The target was a DUF6950 domain-containing protein from Sphingomonadaceae.

Target sequence: MTDLVDLTLRDWRSHPFVYGESDCMLSMGKYVAAAGGKDITGDFLGRYSTQAEALAIMEEHGGAGALFAAMGLERVEGQPQRGDALELVHSEIDTIGALCTGEGVAVRLERGVTEVDLRFVKWRGAWRVVR

Starting binder sequence: DDEDVIDELQEIVFDLAIAFAESGDDDEEEVRELIQKAAEALDAFEDNGDYEELREIIEELKDFFDEVFAREKEEEEDQ

Folding the sequences together gives this model.
């Protein structure tokens, strides 16, 4: 049975990464909107074209977690579940939105989509997307 | 410090996963094996508090990461 998470990952892998059109932030926004959340991507689409600009916009809005909250998602505690939106913590990338696949997280990066086991990931928070 | 060792492992594995997403299929089996060793070292630490395997796998991961970057640099200079 194909679920929204599977469809989302297929979509990420089928389309080029382009800042301001189809990138980490906009891809998570598209996923949340497809699940019935508030679509906030219209305020950002076409407004930037570089990594530096994307990071500055994320910082201005308080990071990936603040954007998930702005989409109307409720933060959850404990073990993330398949479909949750995560704000990851990494020393060189201060805030990354990621999609929990169950036992791992999928991250949409400039050169591809990678999935990492949750045991090797630090996250600041998780937001419930799929009910 | 136990938290520092685990934080270092998490950072290196995540860095490797990002770098590997850009490198290609030739390294996939080796990366998978290193990550499995990291999982086994973490299990041993949780079972008996021995973090020497964690430190060893951290060093192996660092060595592998440096080797991949050195190979990529040589390929760029040859073009």
């Amino acid at each position: 049975m194909t679920d929204l998470v599977d469809l989302t990952l297929r979509d990420w892998r089928s389309h080029p990464f382009v800042y301001g059109e189809s990138d980490c932030m906009l891809s998570m926004g598209k996923y949340v909107a497809a699940a019935g959340g508030k679509d906030i991507t219209g305020d950002f689409l076409g407004r930037y074209s570089t990594q530096a600009e994307a990071l500055a916009i994320m910082e201005e809005h308080g990071g990936a977690g603040a954007l998930f909250a702005a989409m109307g998602l409720e933060r959850v505690e404990g073990q993330p579940q398949r479909g949750d939106a995560l704000e990851l913590v990494h020393s060189e990338i201060d805030t990354i939105g990621a999609l929990c696949t169950g036992e791992g997280v999928a991250v949409r990066l400039e050169r591809g989509v990678t999935e990492v086991d949750l045991r090797f990931v630090k996250w600041r928070g998780a937001w419930r997307v799929v009910r | 410090d136990d938290e520092d060792v685990i934080d270092e492992l998490q950072e290196i594995v995540f860095d490797l996963a990002i770098a590997f997403a850009e490198s290609g299929d030739d390294d996939e089996e080796e990366v998978r094996e290193l990550i499995q060793k990291a999982a086994e070292a973490l299990d041993a630490f949780e079972d008996n508090g021995d973090y020497e395997e964690l430190r060893e796998i951290i060093e192996e991961l660092k060595d592998f990461f440096d080797e991949v970057f050195a190979r990529e640099k040589e390929e760029e200079e040859d073009q």

Structures and outcomes alike were computed, not measured: the effect of each sequence change was inferred from how favorably a structure prediction model judged the interface.

The first mutant changed glutamine 10 to glutamate, in the binder's first helix. Gln10 had lain against the target's Phe120, its side chain hydrogen-bonded to the backbone of the target's Arg119. Predicted binding was weakened relative to the baseline, which stayed as it was. Glu10 had no reliably modelled position, so the contacts could not say why the added negative charge was unwelcome.

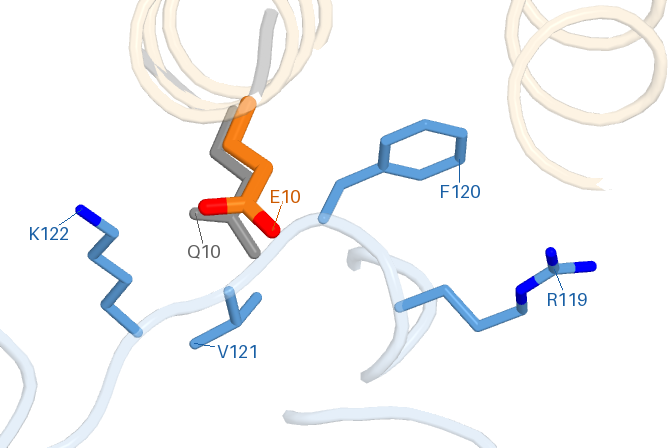
Close-up of glutamine 10 to glutamate near the target's Arg119, Phe120, Val121 and Lys122, with the old side chain gray, the new one orange and the target's residues blue. Each close-up shows one of several predicted models, with close polar atoms joined by dashes; the text counts only contacts that most of the models share.

The next mutant carried four mutations in the first helix: aspartate 7 to phenylalanine, leucine 9 to glutamate, phenylalanine 14 to arginine and glutamate 22 to aspartate. In the baseline, Asp7 formed a salt bridge with the target's Lys122, Leu9 covered Phe120, Phe14 sat among Leu88, His90, Ile96, Val107 and Val116, and Glu22 lay against Arg111. Should the binder carry all four, its affinity for the target was predicted to fall far, so the baseline was kept. None of the new side chains was placed with confidence. Charge replacing two greasy residues, Leu9 and Phe14, was a likely contributor, but the mutations could not be separated.

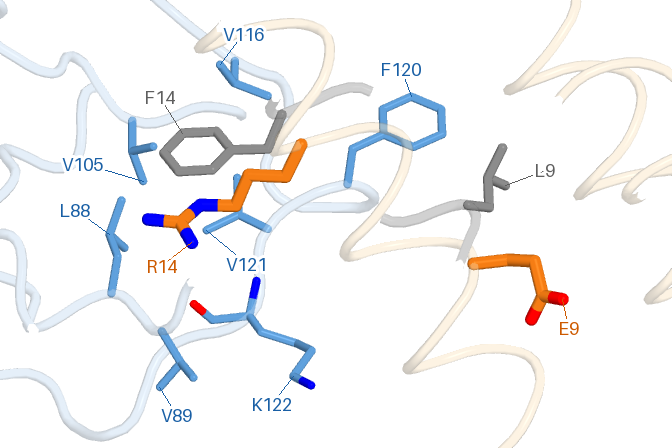
Close-up of phenylalanine 14 to arginine and leucine 9 to glutamate, the mutant laid onto the earlier design's pose, with the target's Leu88, Val89, Val105, Val116, Phe120, Val121 and Lys122.

Alanine 38 to phenylalanine came next, in the second helix, where the small Ala38 rested on the target's Phe120. The binder with Phe38 was predicted to be a far weaker hit than the baseline, which was retained. The new ring had no dependable position; it was probably too large for the space beside Phe120.

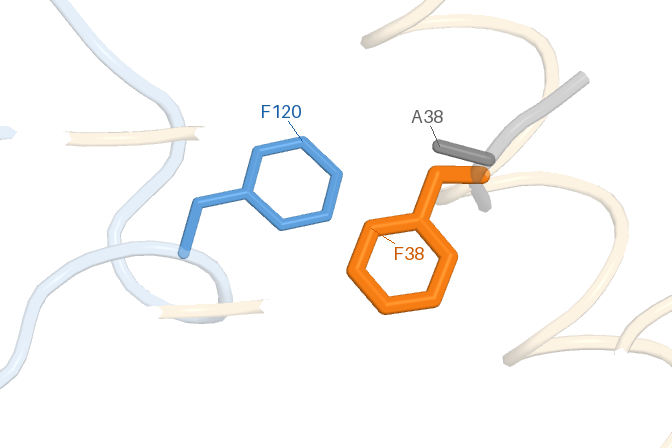
Close-up of alanine 38 to phenylalanine, with the target's Phe120.

Another mutant returned to position 10, changing glutamine 10 to valine. Gln10 still had its contact with Phe120 and its hydrogen bond to the backbone of Arg119. Taken on its own, the mutation appeared close to binding-neutral in the prediction, and it was not carried forward. Val10 kept the Phe120 contact but lost the hydrogen bond, while the binder's Ala21 gained contact with the target's Thr114. Nonpolar contact with Phe120 may have offset the lost polar one.

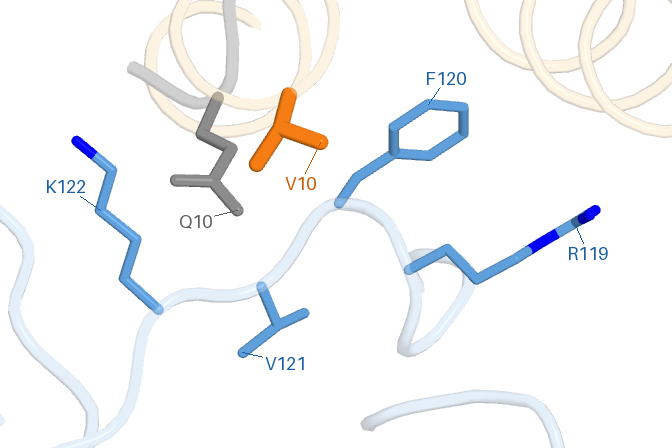
Close-up of glutamine 10 to valine, with the target's Arg119, Phe120, Val121 and Lys122.

Glutamate 22 to tyrosine was tested towards the end of the first helix, where Glu22 lay along the target's Arg111. Predicted binding was weakened relative to the baseline, and the mutation was dropped. Tyr22 touched Arg111 only through a hydrogen bond from its own backbone. Elsewhere, Asp7 lost its salt bridge with Lys122 and Phe14 its contact with Ile96, while Phe14 gained Val121 and Glu46 gained a salt bridge with Arg119. Losing a negative charge beside Arg111 probably hurt.

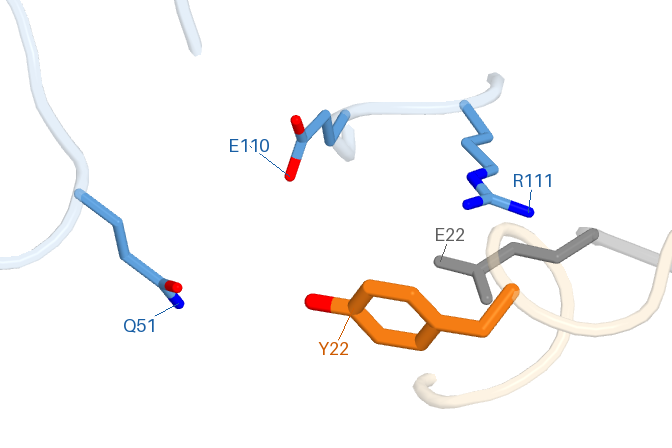
Close-up of glutamate 22 to tyrosine, with the target's Gln51, Glu110 and Arg111.

Alanine 17 to histidine addressed a first-helix position where the short Ala17 made only marginal contact with the target's Thr114 and Val116. Should the binder carry His17, its affinity for the target was predicted to rise, and this mutant became the new baseline. His17 made fuller contact with both residues. Glu22 also reached Leu109, and its side chain hydrogen-bonded to the backbone of Glu110. The larger side chain probably filled space that alanine had left open.

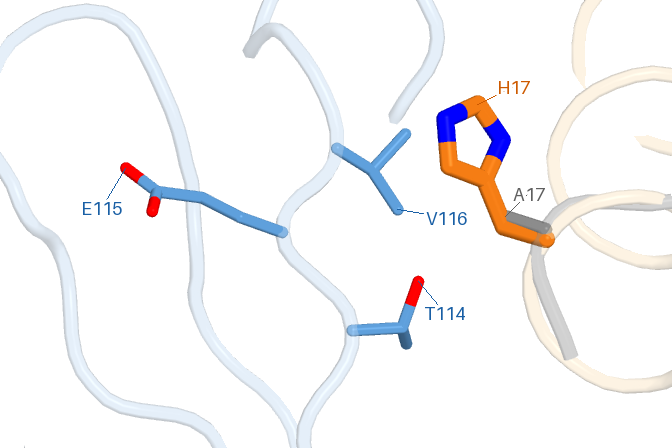
Close-up of alanine 17 to histidine, with the target's Thr114, Glu115 and Val116.

With His17 in place, alanine 38 was changed to aspartate; Ala38 was still seated on Phe120. The binder with Asp38 was predicted to be a weaker hit than the baseline, which was unchanged. Asp38 made only slight contact with Phe120, and the neighboring salt bridge between the binder's Asp43 and the target's Arg119 disappeared. A charged side chain was probably a poor match for the aromatic ring.

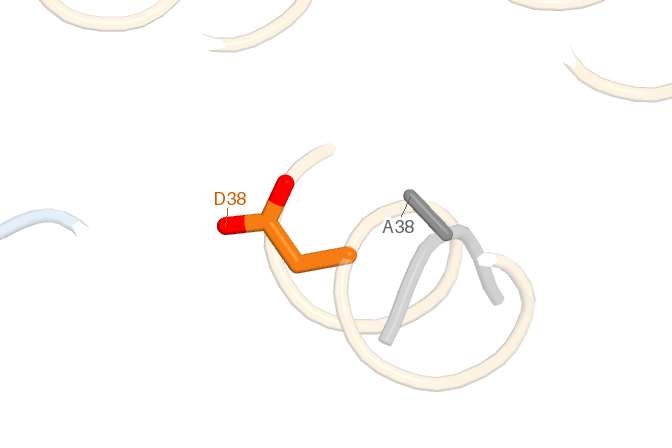
Close-up of alanine 38 to aspartate, the old binder laid onto the new pose, with no target residue close enough to be drawn.

The next mutant combined aspartate 15 to glutamate, aspartate 26 to threonine, aspartate 27 to alanine and alanine 39 to serine. Asp15, in the first helix, hydrogen-bonded to the target's His90; Asp26 and Asp27, in the loop between the helices, had no steady target contact; Ala39, in the second helix, grazed Arg119 and Phe120. Taken together, the four appeared to favor binding in the prediction, and all were carried forward. Glu15 met only the edge of Ser91, the loop residues still touched nothing steadily, and Ser39 behaved much like Ala39. The binder's Glu11 took up contact and a hydrogen bond with His90, while Phe14 lost Val107. These mixed changes did not clearly explain the gain or show which mutation mattered.

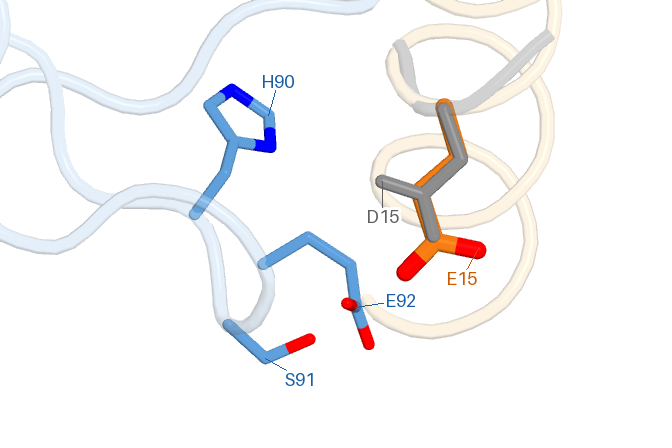
Close-up of aspartate 15 to glutamate, with the target's His90, Ser91 and Glu92.

Isoleucine 35 to valine was a small trim in the second helix, where Ile35 brushed the target's Phe120. Predicted binding was about unchanged relative to the baseline, which stood. Val35 contacted Phe120 more fully, but Glu22 lost its hydrogen bond to the backbone of Glu110. The two side chains are both nonpolar and similar in size, which probably explains the small effect.

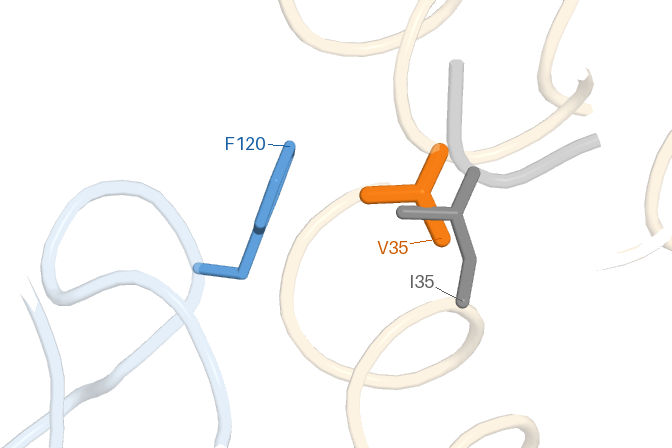
Close-up of isoleucine 35 to valine, with the target's Phe120.

Four mutations followed together: glutamate 11 to arginine, phenylalanine 14 to methionine, glutamate 22 to threonine and alanine 38 to serine. Glu11 had contacted His90 and Ser91, with hydrogen bonds to both, and formed a salt bridge with Lys122. Phe14 covered Leu88, His90 and Val116; Glu22 engaged Leu109, Glu110 and Arg111; Ala38 lay on Phe120. Should the binder carry this set, its affinity was predicted to fall, so the set was rejected. Arg11 held no steady target contact. Met14 touched His90, Val116 and Val121 but not Leu88, Thr22 only skimmed Arg111, Gly112 and Val113, and Ser38 stayed on Phe120. Reversing the charge facing Lys122 was a plausible contributor, though not an isolated one.

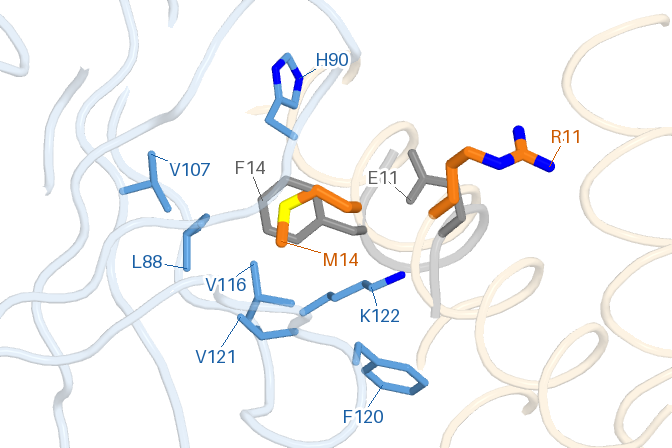
Close-up of phenylalanine 14 to methionine and glutamate 11 to arginine, with the target's Leu88, His90, Val107, Val116, Phe120, Val121 and Lys122.

The following mutant joined leucine 9 to valine, glutamate 15 to proline, histidine 17 to asparagine and glutamate 46 to phenylalanine. Leu9 had covered Phe120, Glu15 had grazed Ser91, His17 had contacted Thr114 and Val116, and Glu46, in the second helix, had formed a salt bridge with Arg119. The binder with these mutations was predicted to be a far weaker hit than the baseline, which remained. Val9 kept Phe120, Pro15 touched nothing steadily, Asn17 hydrogen-bonded to Thr114 but lost Val116, and Phe46 only skirted Arg119. Losing the negative charge opposite Arg119 may have contributed; the combination hid each mutation's share.

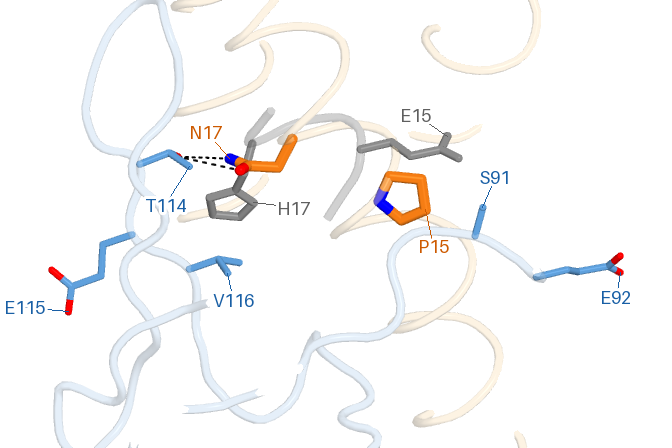
Close-up of histidine 17 to asparagine and glutamate 15 to proline, with the target's Ser91, Glu92, Thr114, Glu115 and Val116.

Leucine 9 to arginine, alanine 21 to serine, leucine 42 to isoleucine and aspartate 43 to glutamate were then combined. Leu9 covered Phe120, Ala21 lightly met Leu109, Arg111 and Thr114, Leu42 lay on Arg119 and Phe120, and Asp43 paired with Arg119. Taken together, the mutations appeared to disfavor binding strongly in the prediction, and none was kept. No replacement had a trustworthy position. A charged residue in place of the greasy Leu9 was one likely problem, but blame could not be assigned.

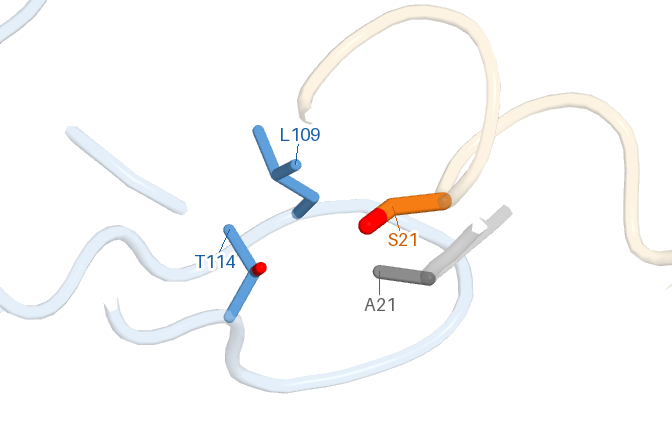
Close-up of alanine 21 to serine, with the target's Leu109 and Thr114.

Another set put lysine at three first-helix positions, aspartate 7, glutamine 10 and glutamate 22, and changed isoleucine 35 to valine. Asp7 sat at the edge of Lys122; Gln10 touched Phe120 and Lys122 and hydrogen-bonded to the backbone of Arg119; Glu22 engaged Leu109, Glu110 and Arg111; Ile35 brushed Phe120. Predicted binding was far weaker than the baseline's, so the baseline held. Lys7 faced the like charge of Lys122, Lys10 kept only Phe120, Lys22 kept only Leu109, and Val35 contacted Phe120 more fully. Added positive charge near a basic part of the target probably contributed.

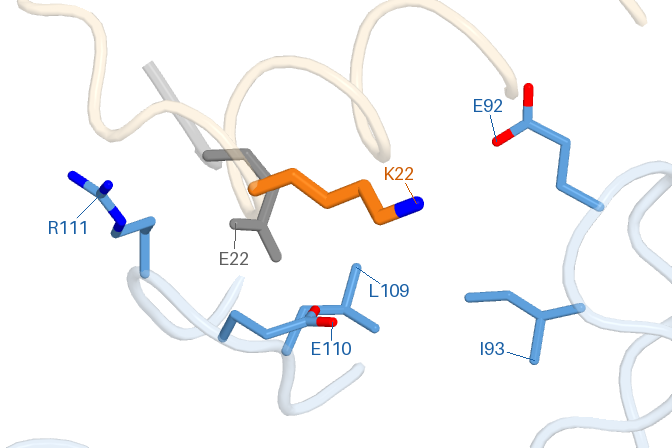
Close-up of glutamate 22 to lysine, with the target's Glu92, Ile93, Leu109, Glu110 and Arg111.

Next came glutamate 11 to tryptophan, isoleucine 35 to glutamate, aspartate 43 to asparagine and glutamate 46 to aspartate. Glu11 bonded with His90, Ser91 and Lys122, Ile35 brushed Phe120, and Asp43 and Glu46 both formed salt bridges with Arg119. Should the binder carry all four, its affinity was predicted to fall, and they were set aside. Trp11 kept only His90. Glu35 touched Phe120 and hydrogen-bonded to the backbone of Asp117, but also lay near that residue's like charge. Asn43 kept a hydrogen bond to Arg119, and Asp46 kept the salt bridge. Loss of Glu11's charge pairing with Lys122 may have contributed.

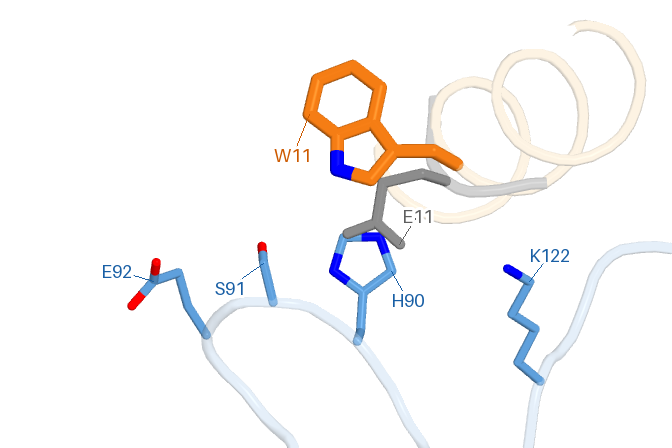
Close-up of glutamate 11 to tryptophan, with the target's His90, Ser91, Glu92 and Lys122.

Isoleucine 18 to glutamate was tested alone in the first helix, where Ile18 lay against the target's Leu109. The binder with Glu18 was predicted to be a far weaker hit than the baseline, which was kept. Glu18 still touched Leu109, but Glu11 lost its hydrogen bond to His90, Phe14 lost Leu88, and His17 lost its backbone hydrogen bond to Thr114. A charge facing a nonpolar leucine was the likely difficulty.

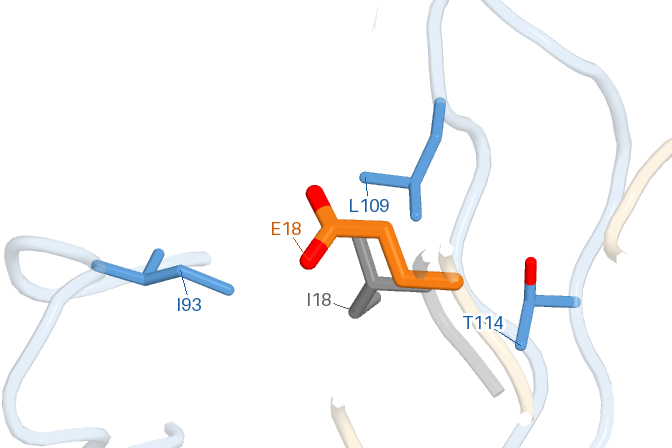
Close-up of isoleucine 18 to glutamate, with the target's Ile93, Leu109 and Thr114.

Alanine 21 to valine came one turn further along that helix, where Ala21 only lightly met Leu109, Arg111 and Thr114. Taken on its own, the mutation appeared to favor binding in the prediction, and Val21 joined the baseline. It made fuller contact with Leu109, Gly112 and Thr114, and Glu22 added a backbone hydrogen bond to Arg111. Glu11's hydrogen bond to His90 and His17's backbone bond to Thr114 were lost. The larger nonpolar side chain probably covered more of the surface.

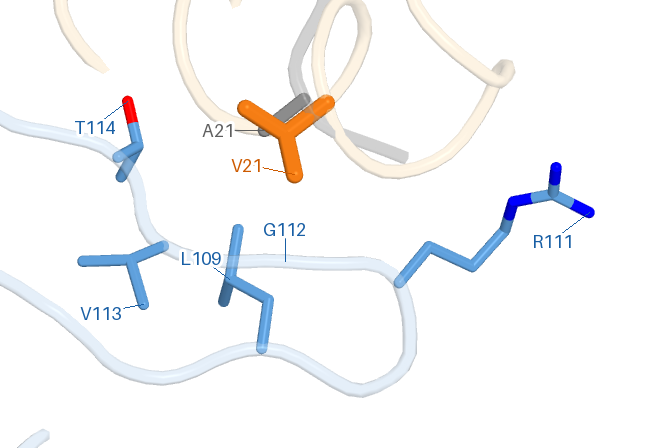
Close-up of alanine 21 to valine, with the target's Leu109, Arg111, Gly112, Val113 and Thr114.

Glutamine 10 to lysine was then tried by itself; Gln10 touched Phe120 and Lys122 and hydrogen-bonded to the backbone of Arg119. Predicted binding was about unchanged relative to the baseline, and glutamine was retained. Lys10 gave up the hydrogen bond but kept both other contacts, which may be why little changed.

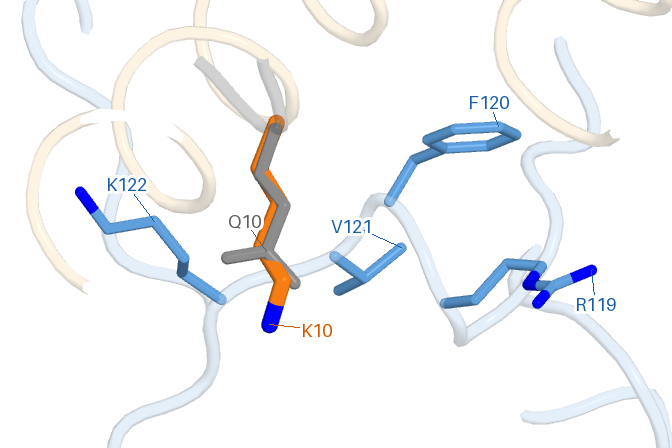
Close-up of glutamine 10 to lysine, with the target's Arg119, Phe120, Val121 and Lys122.

A further mutant combined valine 13 to isoleucine, glutamate 22 to phenylalanine, alanine 38 to methionine and aspartate 43 to tryptophan. Val13 and Ala38 lay on Phe120, Glu22 engaged Leu109, Glu110 and Arg111, and Asp43 paired with Arg119. Should the binder carry this set, its affinity was predicted to fall far, so the baseline was unchanged. None of the new side chains was reliably placed. Removing two acids that faced arginines probably contributed, though the mutations were not separated.

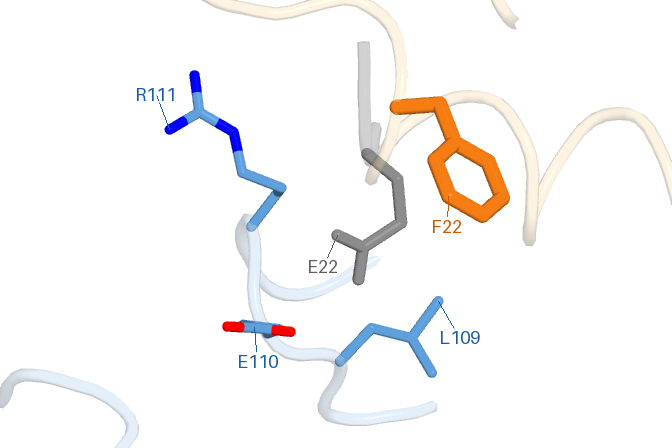
Close-up of glutamate 22 to phenylalanine, with the target's Leu109, Glu110 and Arg111.

Alanine 44 to valine was tried in the second helix, where Ala44 had no steady target contact. The binder with Val44 was predicted to be a comparable hit to the baseline, and alanine was kept. Val44 also touched nothing steadily, although Asp7 regained its salt bridge with Lys122. The position's distance from the target probably explains the small effect.

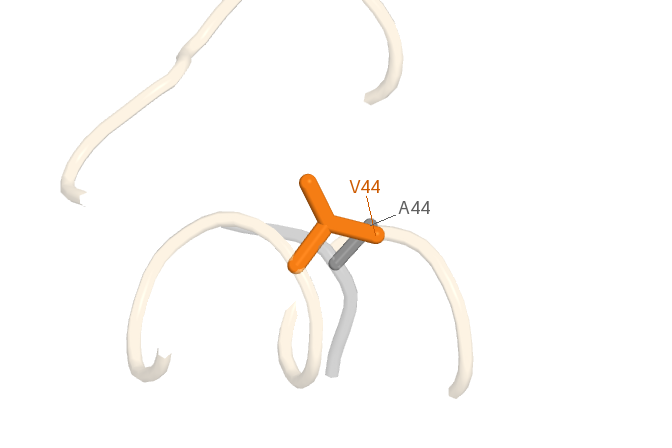
Close-up of alanine 44 to valine, with no target residue close enough to be drawn.

The best design overall was the mutant that added Val21 to the earlier gains. It carried Glu15, His17, Val21, Thr26, Ala27 and Ser39, and was predicted to bind far better than the start.

Final binder sequence: DDEDVIDELQEIVFELHIAFVESGDTAEEEVRELIQKASEALDAFEDNGDYEELREIIEELKDFFDEVFAREKEEEEDQ

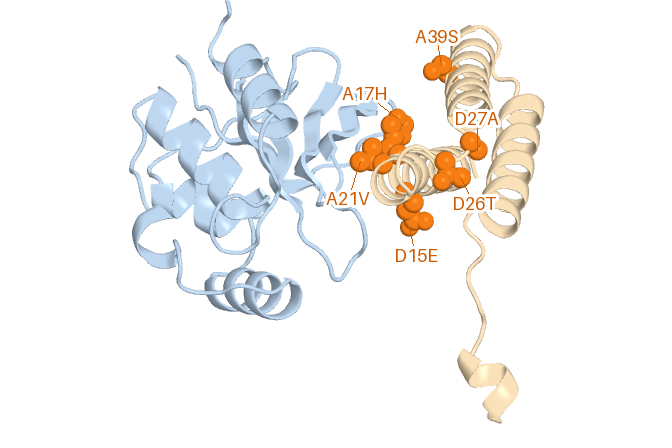
The whole final complex, target pale blue and binder pale orange, with the side chains that differ from the start as orange spheres.

What this target wanted, as far as the predictions showed, was a greasy helical face bordered by acids. Leu9, Val13, Ala38 and Leu42 covered Phe120, Phe14 covered Leu88 and Val116, and Ile18 covered Leu109. The predictions favored a nonpolar residue at 18 and a small, uncharged one at 38; charge at 9 or 14 appeared only in losing combinations. Filling out positions 17 and 21, with histidine and valine, was favored in single mutations. Position 10 tolerated glutamine, valine or lysine, but not glutamate.

Around that face, the predictions favored keeping Glu22 near Arg111, Asp43 and Glu46 near Arg119, and Glu11 near Lys122. Only position 22 had support from a single mutation; the case for the other three rested on contacts and on mixed sets. The things to avoid were bulk or charge at 38, charge at 18, and, more tentatively, piling positive charge onto the first helix. The benefit of the changes at 15, 26, 27 and 39 belonged to the group, and could not be credited to any one of them.